Side-chain changes in a minibinder against molybdopterin synthase

The site on the metazoan molybdopterin synthase catalytic subunit poses a problem of mixed chemistry. Aromatic and other nonpolar side chains lie among charged residues and polar backbone groups, spread over strands, loops and helices. A binder has to cover the greasy parts while accommodating the groups that otherwise interact with water. Here a two-helix minibinder of 64 residues is varied against that surface. The structures and binding outcomes are all computed predictions, with no laboratory measurement behind them.

Target sequence: MAQVTNDADIIEICHEPLDIAKLSSLVSTPSAGAISTFTGITRDNFEGKKVLRLEYDAYIPMAMSELKTICATIRNKWAVKKIAIFHRIGLVPVEEASVIIAISSAHRADSLAAVQFCIDTLKAKVPIWKKEIYEDGSTWKENRECSWSQSK

Starting binder sequence: SEKEKILIKEEKEAIEFFGREFAKIEEMRKEATSKRSLAYVDRKEKQMLRWLRKVIRFLKELAQ

A model of the two together, with the target as the first chain:
Amino acid sequence: MAQVTNDADIIEICHEPLDIAKLSSLVSTPSAGAISTFTGITRDNFEGKKVLRLEYDAYIPMAMSELKTICATIRNKWAVKKIAIFHRIGLVPVEEASVIIAISSAHRADSLAAVQFCIDTLKAKVPIWKKEIYEDGSTWKENRECSWSQSK
Amino acid sequence: SEKEKILIKEEKEAIEFFGREFAKIEEMRKEATSKRSLAYVDRKEKQMLRWLRKVIRFLKELAQ
């Protein structure tokens, strides 16, 4: 579990489900007329197979450093007010969010552009990776049986 | 030095972390029985090697 919080940049890597309302509240401010968001959710398919869930891992020290750099780069390029970047790790079920980005700005163009840059750069530079857990008896099946299916 | 102590700790943590990640990949390889599943495992291994190289660079830059 890792986080960096100041009044303007809120970064969190956590195992808990992500809450878009929370991020929206974190980036709301009287001087902002726009909040732009991106939510990355788990689809039930990948490469023609049915996906039951994703498993995310991260190398936390570098992930936090790269996310801070993304925030700094965004502020150098666009007039944004607050930035929130939350990434979930561990097991993320289908339809649940693995990442939510929320960025506020005075006018929509800055936050829209910043959000797009943020997710693209996050995927390229932040050491967070996923592993697909499939229905069809591949290696993912053992992982699902071990951790996710222990409900009864 | 304080910088050196932090870097040594981070290097040890990185070695342990990636050791576990590669062990997970090898367990997946033992279970892979099809050309498609072997290709998936190979792709994950290549991705992990790329991340390891980036992490090594990151740690070296911290020493600067």
């Amino acid at each position: 579990m890792a986080q960096v919080t100041n009044d303007a940049d809120i970064i969190e890597i956590c195992h808990e489900p992500l809450d878009i309302a929370k991020l929206s509240s974190l980036v709301s401010t009287p001087s902002a007329g726009a909040i732009s968001t991106f939510t990355g959710i788990t689809r039930d398919n990948f490469e023609g197979k049915k996906v039951l869930r994703l498993e995310y891992d991260a190398y936390i020290p570098m992930a936090m450093s790269e996310l801070k750099t993304i925030c700094a780069t965004i502020r150098n390029k666009w007039a944004v007010k607050k930035i929130a970047i939350f990434h979930r790790i561990g097991l993320v079920p289908v339809e649940e969010a693995s990442v939510i980005i929320a960025i506020s700005s005075a006018h929509r163009a800055d936050s829209l552009a910043a959000v797009q840059f943020c997710i693209d750069t996050l995927k390229a530079k932040v050491p967070i990776w996923k592993k697909e857990i499939y229905e069809d008896g591949s290696t993912w099946k053992e992982n699902r049986e071990c951790s996710w299916s222990q409900s009864k | 030095s304080e910088k050196e102590k932090i870097l040594i700790k981070e290097e040890k943590e990185a070695i342990e972390f990636f050791g576990r990640e590669f062990a997970k990949i090898e367990e997946m390889r033992k279970e892979a029985t099809s050309k498609r599943s072997l290709a998936y495992v190979d792709r994950k291994e290549k991705q992990m090697l790329r991340w390891l190289r980036k992490v090594i660079r990151f740690l070296k830059e911290l020493a600067q």

In the starting model, the binder's first helix sets A14, F17 and F18 against target Y59, and both phenylalanines also reach target W129. From the second helix, M48 and W51 meet target W129, while V55 and F58 lie against target M62. Each trial is compared with the parent sequence, meaning the best design up to that point. Mutations are always in the binder, and target residues are labelled as such.

Trial 1 combines Y40D and W51K, and predicted affinity decreases sharply. In the parent sequence, Y40 only grazes target E132, whereas W51 lies across target K125, V126, P127 and W129. The variant cannot be placed reliably, so its contacts are unknown. Replacing a broad aromatic ring with a flexible, charged chain probably removes important packing, although the aspartate may share the blame.

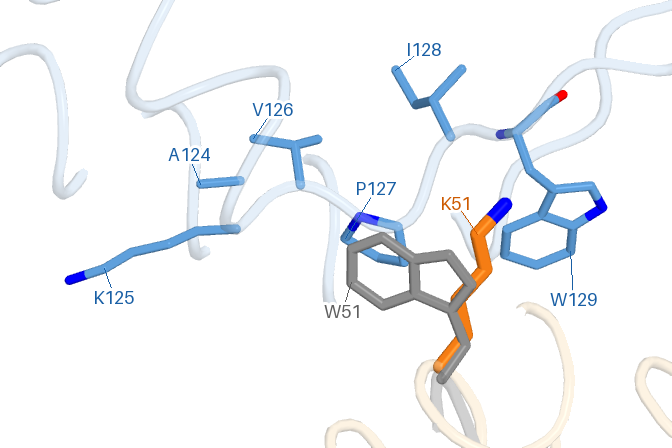
W51K is laid onto the parent sequence's pose, with the old side chain gray, the new one orange and target residues A124 to W129 blue. Throughout, dashed lines are the polar contacts of just the one model drawn; some don't hold up in repeat predictions, and the text doesn't count them.

In trial 2, E21S with L59V underperforms in silico. Binder E21 sits near the like charge of target D57, but also packs against target W129 and hydrogen bonds to it. Serine keeps only the packing. Position 59 skims target Y59 with either side chain. The binder shifts, F18 loses its contacts with target Y59 and W129, and R20 replaces K24 in the salt bridge to target D57. Any relief of charge repulsion seems to be outweighed, and neither mutation can be singled out.

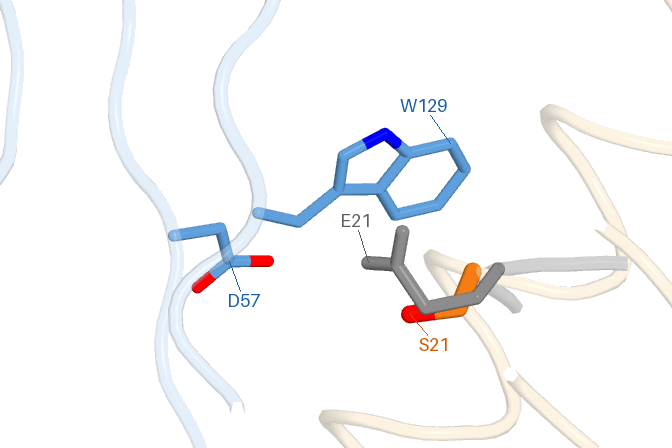
E21S is shown with target D57 and W129.

Trial 3 pairs M48L with K54A and is predicted to strengthen binding. Leucine rests on target W129 as methionine does, and alanine retains a marginal contact with target M62 while losing one with target A124. Elsewhere, K44 gains packing on target K131 and E21 loses its hydrogen bond. A less flexible side chain beside the tryptophan may help, as may removing a charge near the target methionine. Both mutations enter the parent sequence.

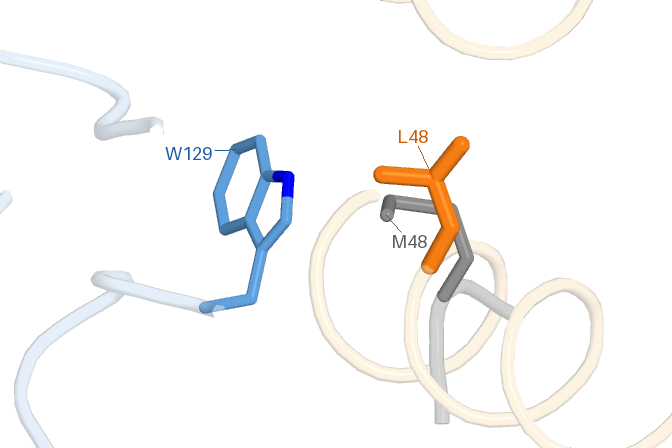
M48L is shown beside target W129.

Trial 4 makes V55A, which underperforms badly in silico. Valine touches target Y59 and M62, but alanine reaches only the tyrosine. On the first helix, E10 and E13 gain contacts, while F17 leaves target W129 and F18 leaves both target Y59 and W129. The cost may therefore come from rearranged aromatic packing as well as the smaller side chain.

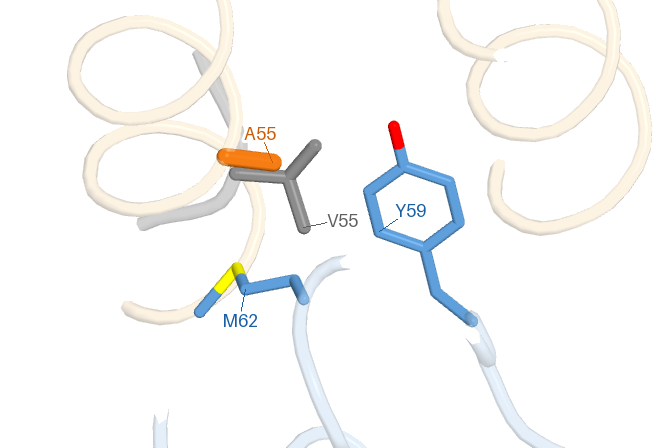
V55A is shown with target Y59 and M62.

With E10Y in trial 5, predicted affinity decreases steeply. The glutamate hardly reaches target Y59, whereas the tyrosine forms a backbone hydrogen bond to it and packs against target P61. However, the binder moves, and F17 and F18 lose the same contacts as in trial 4. The local gain apparently fails to repay that disruption in this parent sequence.

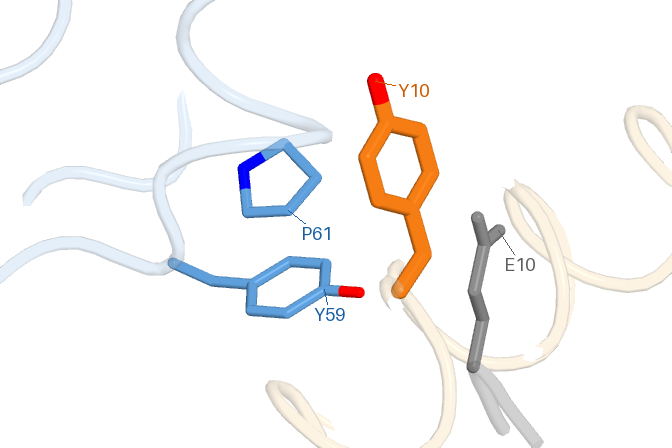
E10Y is shown with target Y59 and P61.

Trial 6 introduces E21A, which outperforms the parent sequence in silico and is carried forward. Alanine gives up steady contact with target W129 but removes the negative charge beside target D57, a plausible source of the gain. The binder repositions, bringing E10 onto target Y59 and P61 and E13 onto target Y59. K24 loses its salt bridge to target D57. F18 again parts from the target aromatics, so losing those contacts does not always accompany a poorer prediction.

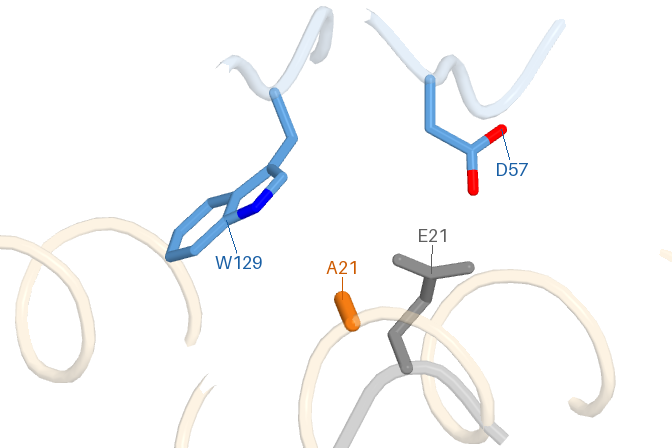
E21A is shown with target D57 and W129.

In trial 7, K24L and K44F together are predicted to weaken binding. K24 now pairs with target E55 and lies against target K131, while K44 touches target W129 and hydrogen bonds to the backbone of target K130. Both replacements pack against target W129, and the phenylalanine also reaches target W148, but neither side chain can make the lysines' polar interactions. The salt bridge from R36 to target E47 disappears too. Added nonpolar contact seems a poor exchange for these interactions.

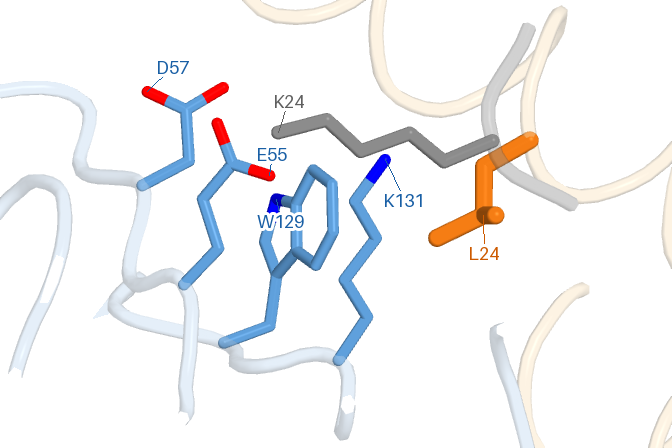
K24L is shown with target E55, D57, W129 and K131.

Trial 8 combines R43K and Q47H, with a large decrease in predicted affinity. R43 only brushes target E47, as Q47 does target K123, and neither replacement holds a steady contact. Target W129 gains contact with binder A21 and loses it with F17. These modest changes do not readily explain so large an effect.

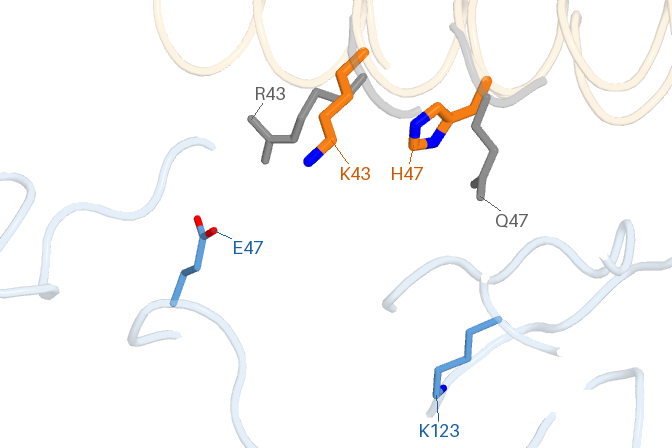
Q47H and R43K are shown with target E47 and K123.

Trial 9 brings E10Y and V55A together, and predicted affinity increases. Position 10 keeps its backbone hydrogen bond to target Y59 and its packing on target P61. Position 55 keeps target Y59 and loses target M62. Each mutation is strongly unfavorable alone in the earlier background, but the parent sequence now carries E21A and already has position 10 seated on the target. That pose may accommodate them, or the two may compensate for each other. Both are carried forward.

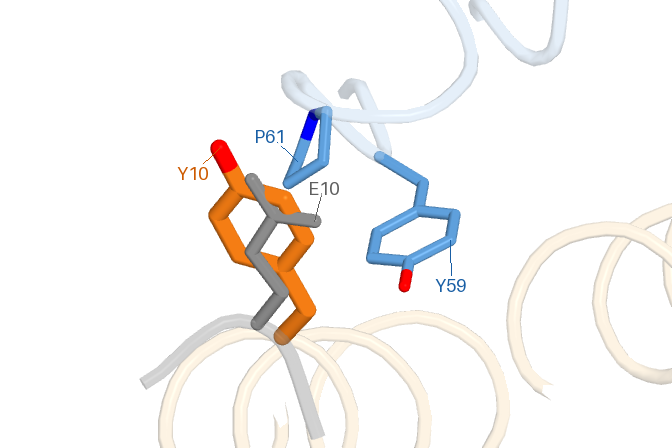
E10Y is shown next to target Y59 and P61.

W51A, in trial 10, is predicted to weaken binding greatly. The tryptophan spans target V126, P127, I128 and W129 and hydrogen bonds to the backbone of target A124. Alanine maintains none of this. The binder shifts, Y40 loses its hold on target F46 and E132, and K44 loses its bond to target K130. This single mutation suggests that the indole ring anchors the interface by combining a wide nonpolar face with a hydrogen bond donor.

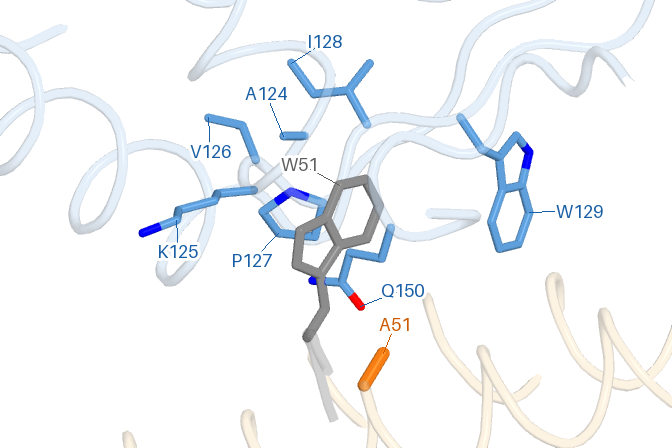
W51A is shown with target A124 to W129 and target Q150.

Trial 11 makes R43H and leaves predicted affinity essentially unchanged, so the parent sequence stands. The faint contact with target E47 disappears, and Y40 gains packing on target E132. Arginine thus appears dispensable here. That casts some suspicion on Q47H in trial 8, although both the background and the replacement at position 43 differ.

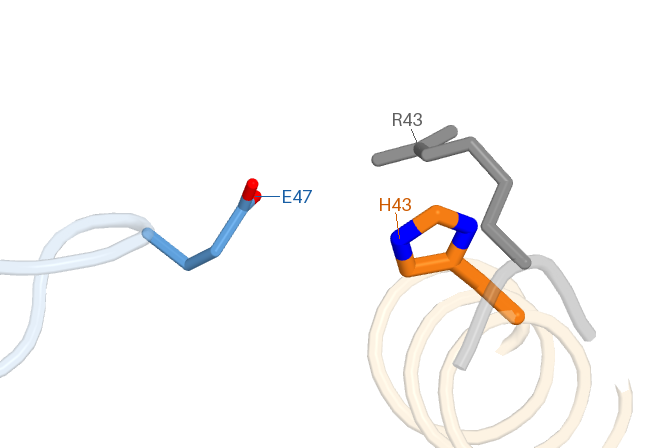
R43H is shown with target E47.

In trial 12, E13S with W51S underperforms by a wide margin in silico. Serine at position 13 preserves the contacts with target Y59 and P61. Serine at position 51 has no lasting contact, and its hydroxyl does not recover the bond to target A124. As with W51A, the binder moves and Y40 loses target F46 and E132, making the missing tryptophan the likelier cause.

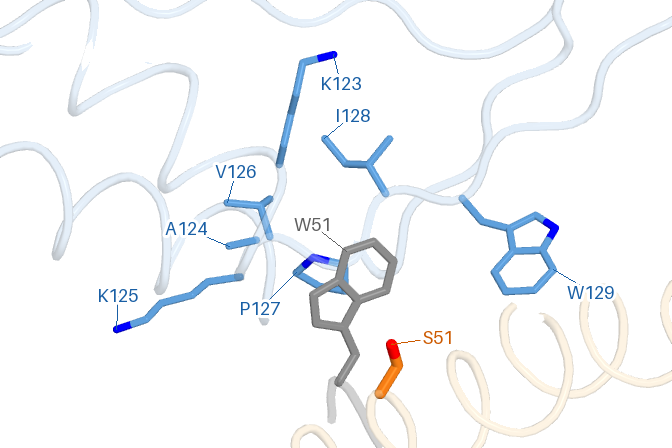
W51S is shown with target residues K123 to W129.

Trial 13 tests E13I, which performs about as well as the parent sequence in silico and is not retained. Isoleucine lies against target Y59 and P61, just as glutamate does. The contact probably relies on the carbon portion of the side chain, with little need for its charge.

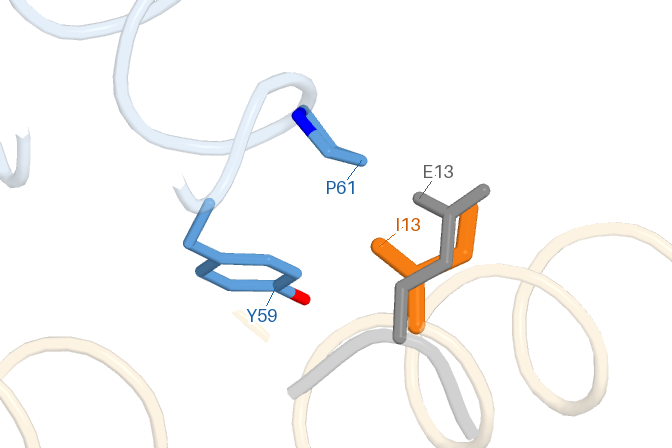
E13I is shown with target Y59 and P61.

With K24N in trial 14, predicted affinity increases. Asparagine gives up the lysine's salt bridge to target E55, stays against target K131 and gains a hydrogen bond to target W129. E13 meanwhile loses contact with target P61. A short, neutral amide may suit this spot because it supplies a polar partner without placing a positive charge beside the target lysine. K24N joins the parent sequence.

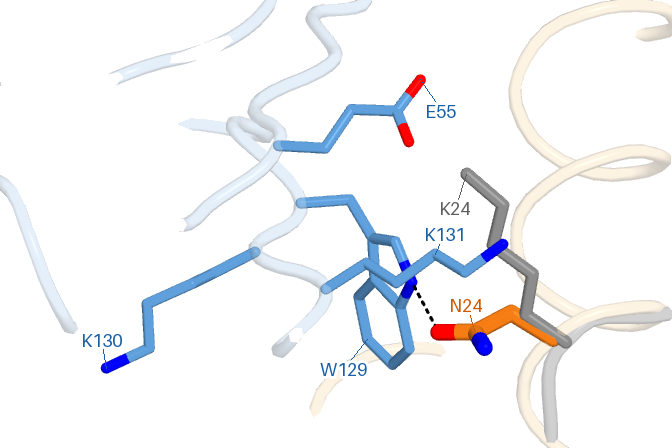
K24N is shown with target E55, W129, K130 and K131.

Trial 15 makes I25V, with no clear change in predicted binding. The smaller branched side chain still reaches target W129. Binder T33, S34 and S37 gain contacts with target E142, while Y40 and K44 lose their hydrogen bonds to target E132 and K130, respectively. These changes may offset each other, and isoleucine stays.

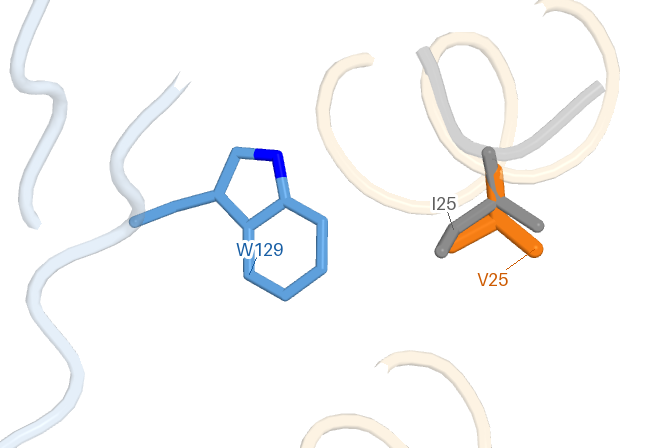
I25V is shown beside target W129.

In trial 16, E13Q roughly matches the parent sequence in silico and is not adopted. Glutamine keeps target Y59 and adds target P61. Elsewhere, V41 meets target W140 and W51 loses contact with target W129. As with isoleucine, removing the charge at position 13 seems to matter little.

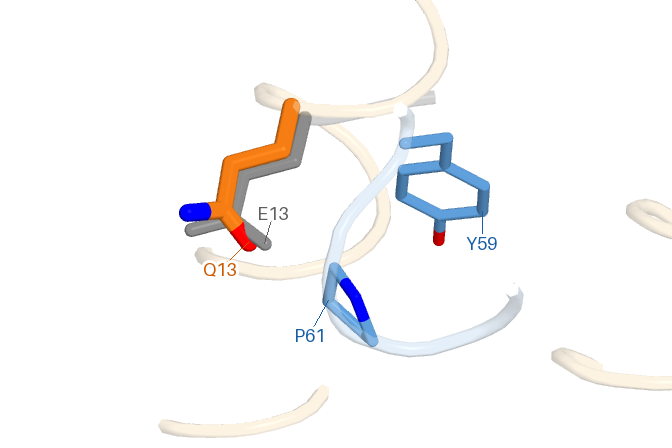
E13Q is shown with target Y59 and P61.

Trial 17 introduces Y10F, and predicted affinity holds about steady. Phenylalanine preserves both the backbone hydrogen bond to target Y59 and the packing against target P61. The tyrosine hydroxyl therefore appears to add little, though Y10 remains in the parent sequence.

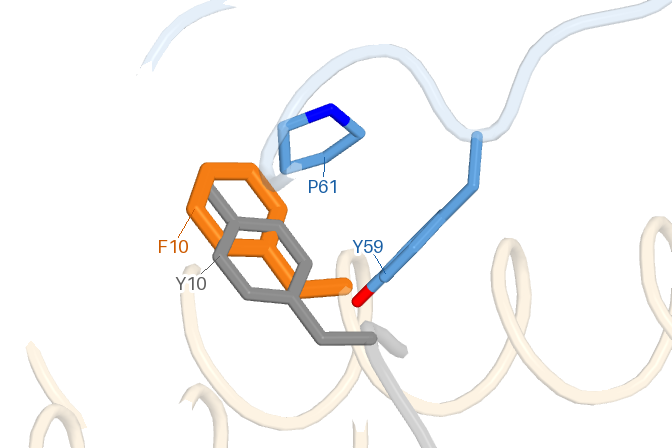
Y10F is shown with target Y59 and P61.

Trial 18 pairs A21L with L48Y and is predicted to weaken binding. Both positions touch target W129 before and after, and the new tyrosine adds a hydrogen bond to it. However, N24 trades its own hydrogen bond to that residue for packing and leaves target K131, while I25 loses contact with target W129. The larger side chains may crowd their neighbors around the ring, but their separate effects are unresolved.

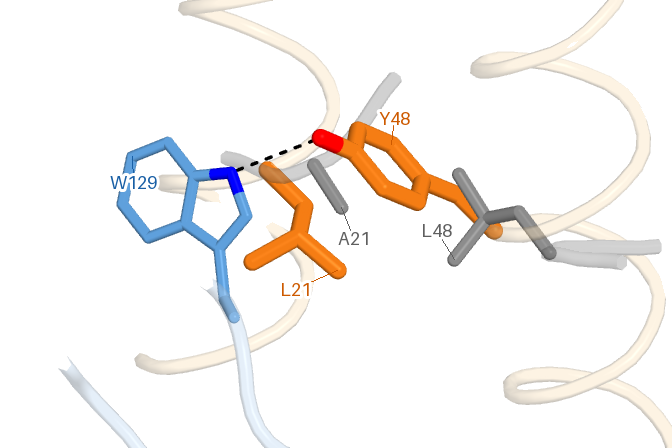
L48Y and A21L are shown around target W129.

Y10V, in trial 19, makes little difference to predicted affinity and is not carried forward. Valine keeps the backbone hydrogen bond and packs against both target Y59 and P61, while E13 regains target P61. An aromatic ring seems unnecessary at position 10 in this pose, consistent with a hydrogen bond made through the main chain.

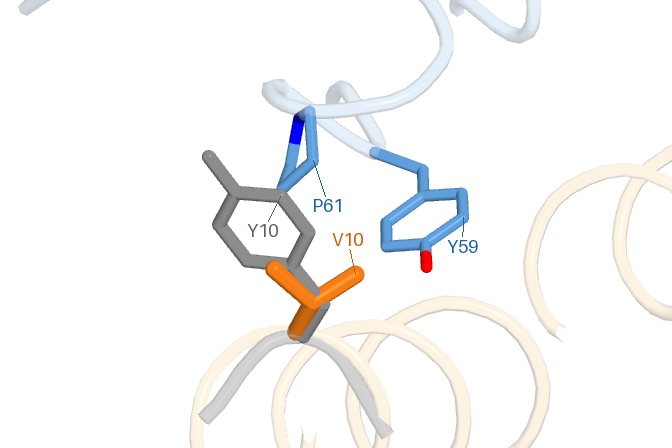
Y10V is shown with target Y59 and P61.

The best design overall carries E10Y, E21A, K24N, M48L, K54A and V55A. It far outperforms the starting binder in silico, and its interface is predicted with confidence.

Final binder sequence: SEKEKILIKYEKEAIEFFGRAFANIEEMRKEATSKRSLAYVDRKEKQLLRWLRAAIRFLKELAQ

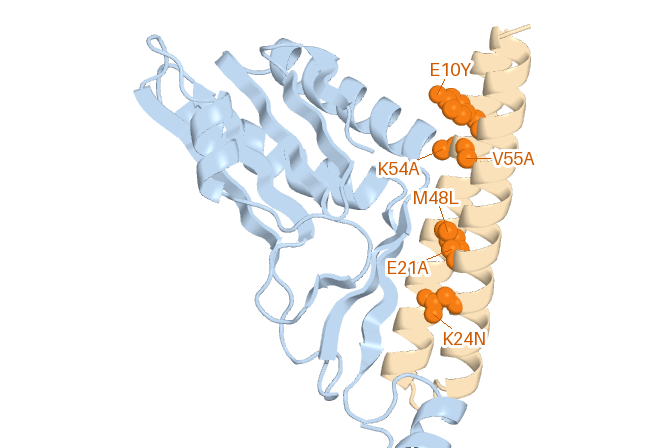
The final complex is shown with the target pale blue, the binder pale orange and the side chains that differ from the start as orange spheres.

The predictions favor a binder that keeps tryptophan at position 51, covering target V126 to W129 and bonding to the backbone of target A124. The aromatic rings of F17 and F58 also make broad modelled contacts around target Y59, although neither is mutated here. Around target W129, the favored arrangement has a small, uncharged alanine at position 21, a neutral amide at 24, isoleucine or valine at 25 and leucine at 48. Polar contacts border this core, linking R20 to target D57, E27 to target K131, R36 to target E47, Y40 to target E132, and K44 and Q47 to the target backbone.

The predictions disfavor replacing W51, placing an acid at position 21, enlarging 21 and 48 together, making 24 and 44 both nonpolar, and combining R43K with Q47H. Positions 10 and 13 accept several side chains in the later designs. Tyrosine at 10 and alanine at 55 are favored as a pair with A21 present, yet each is costly alone with E21, so their predicted value depends on the rest of the binder.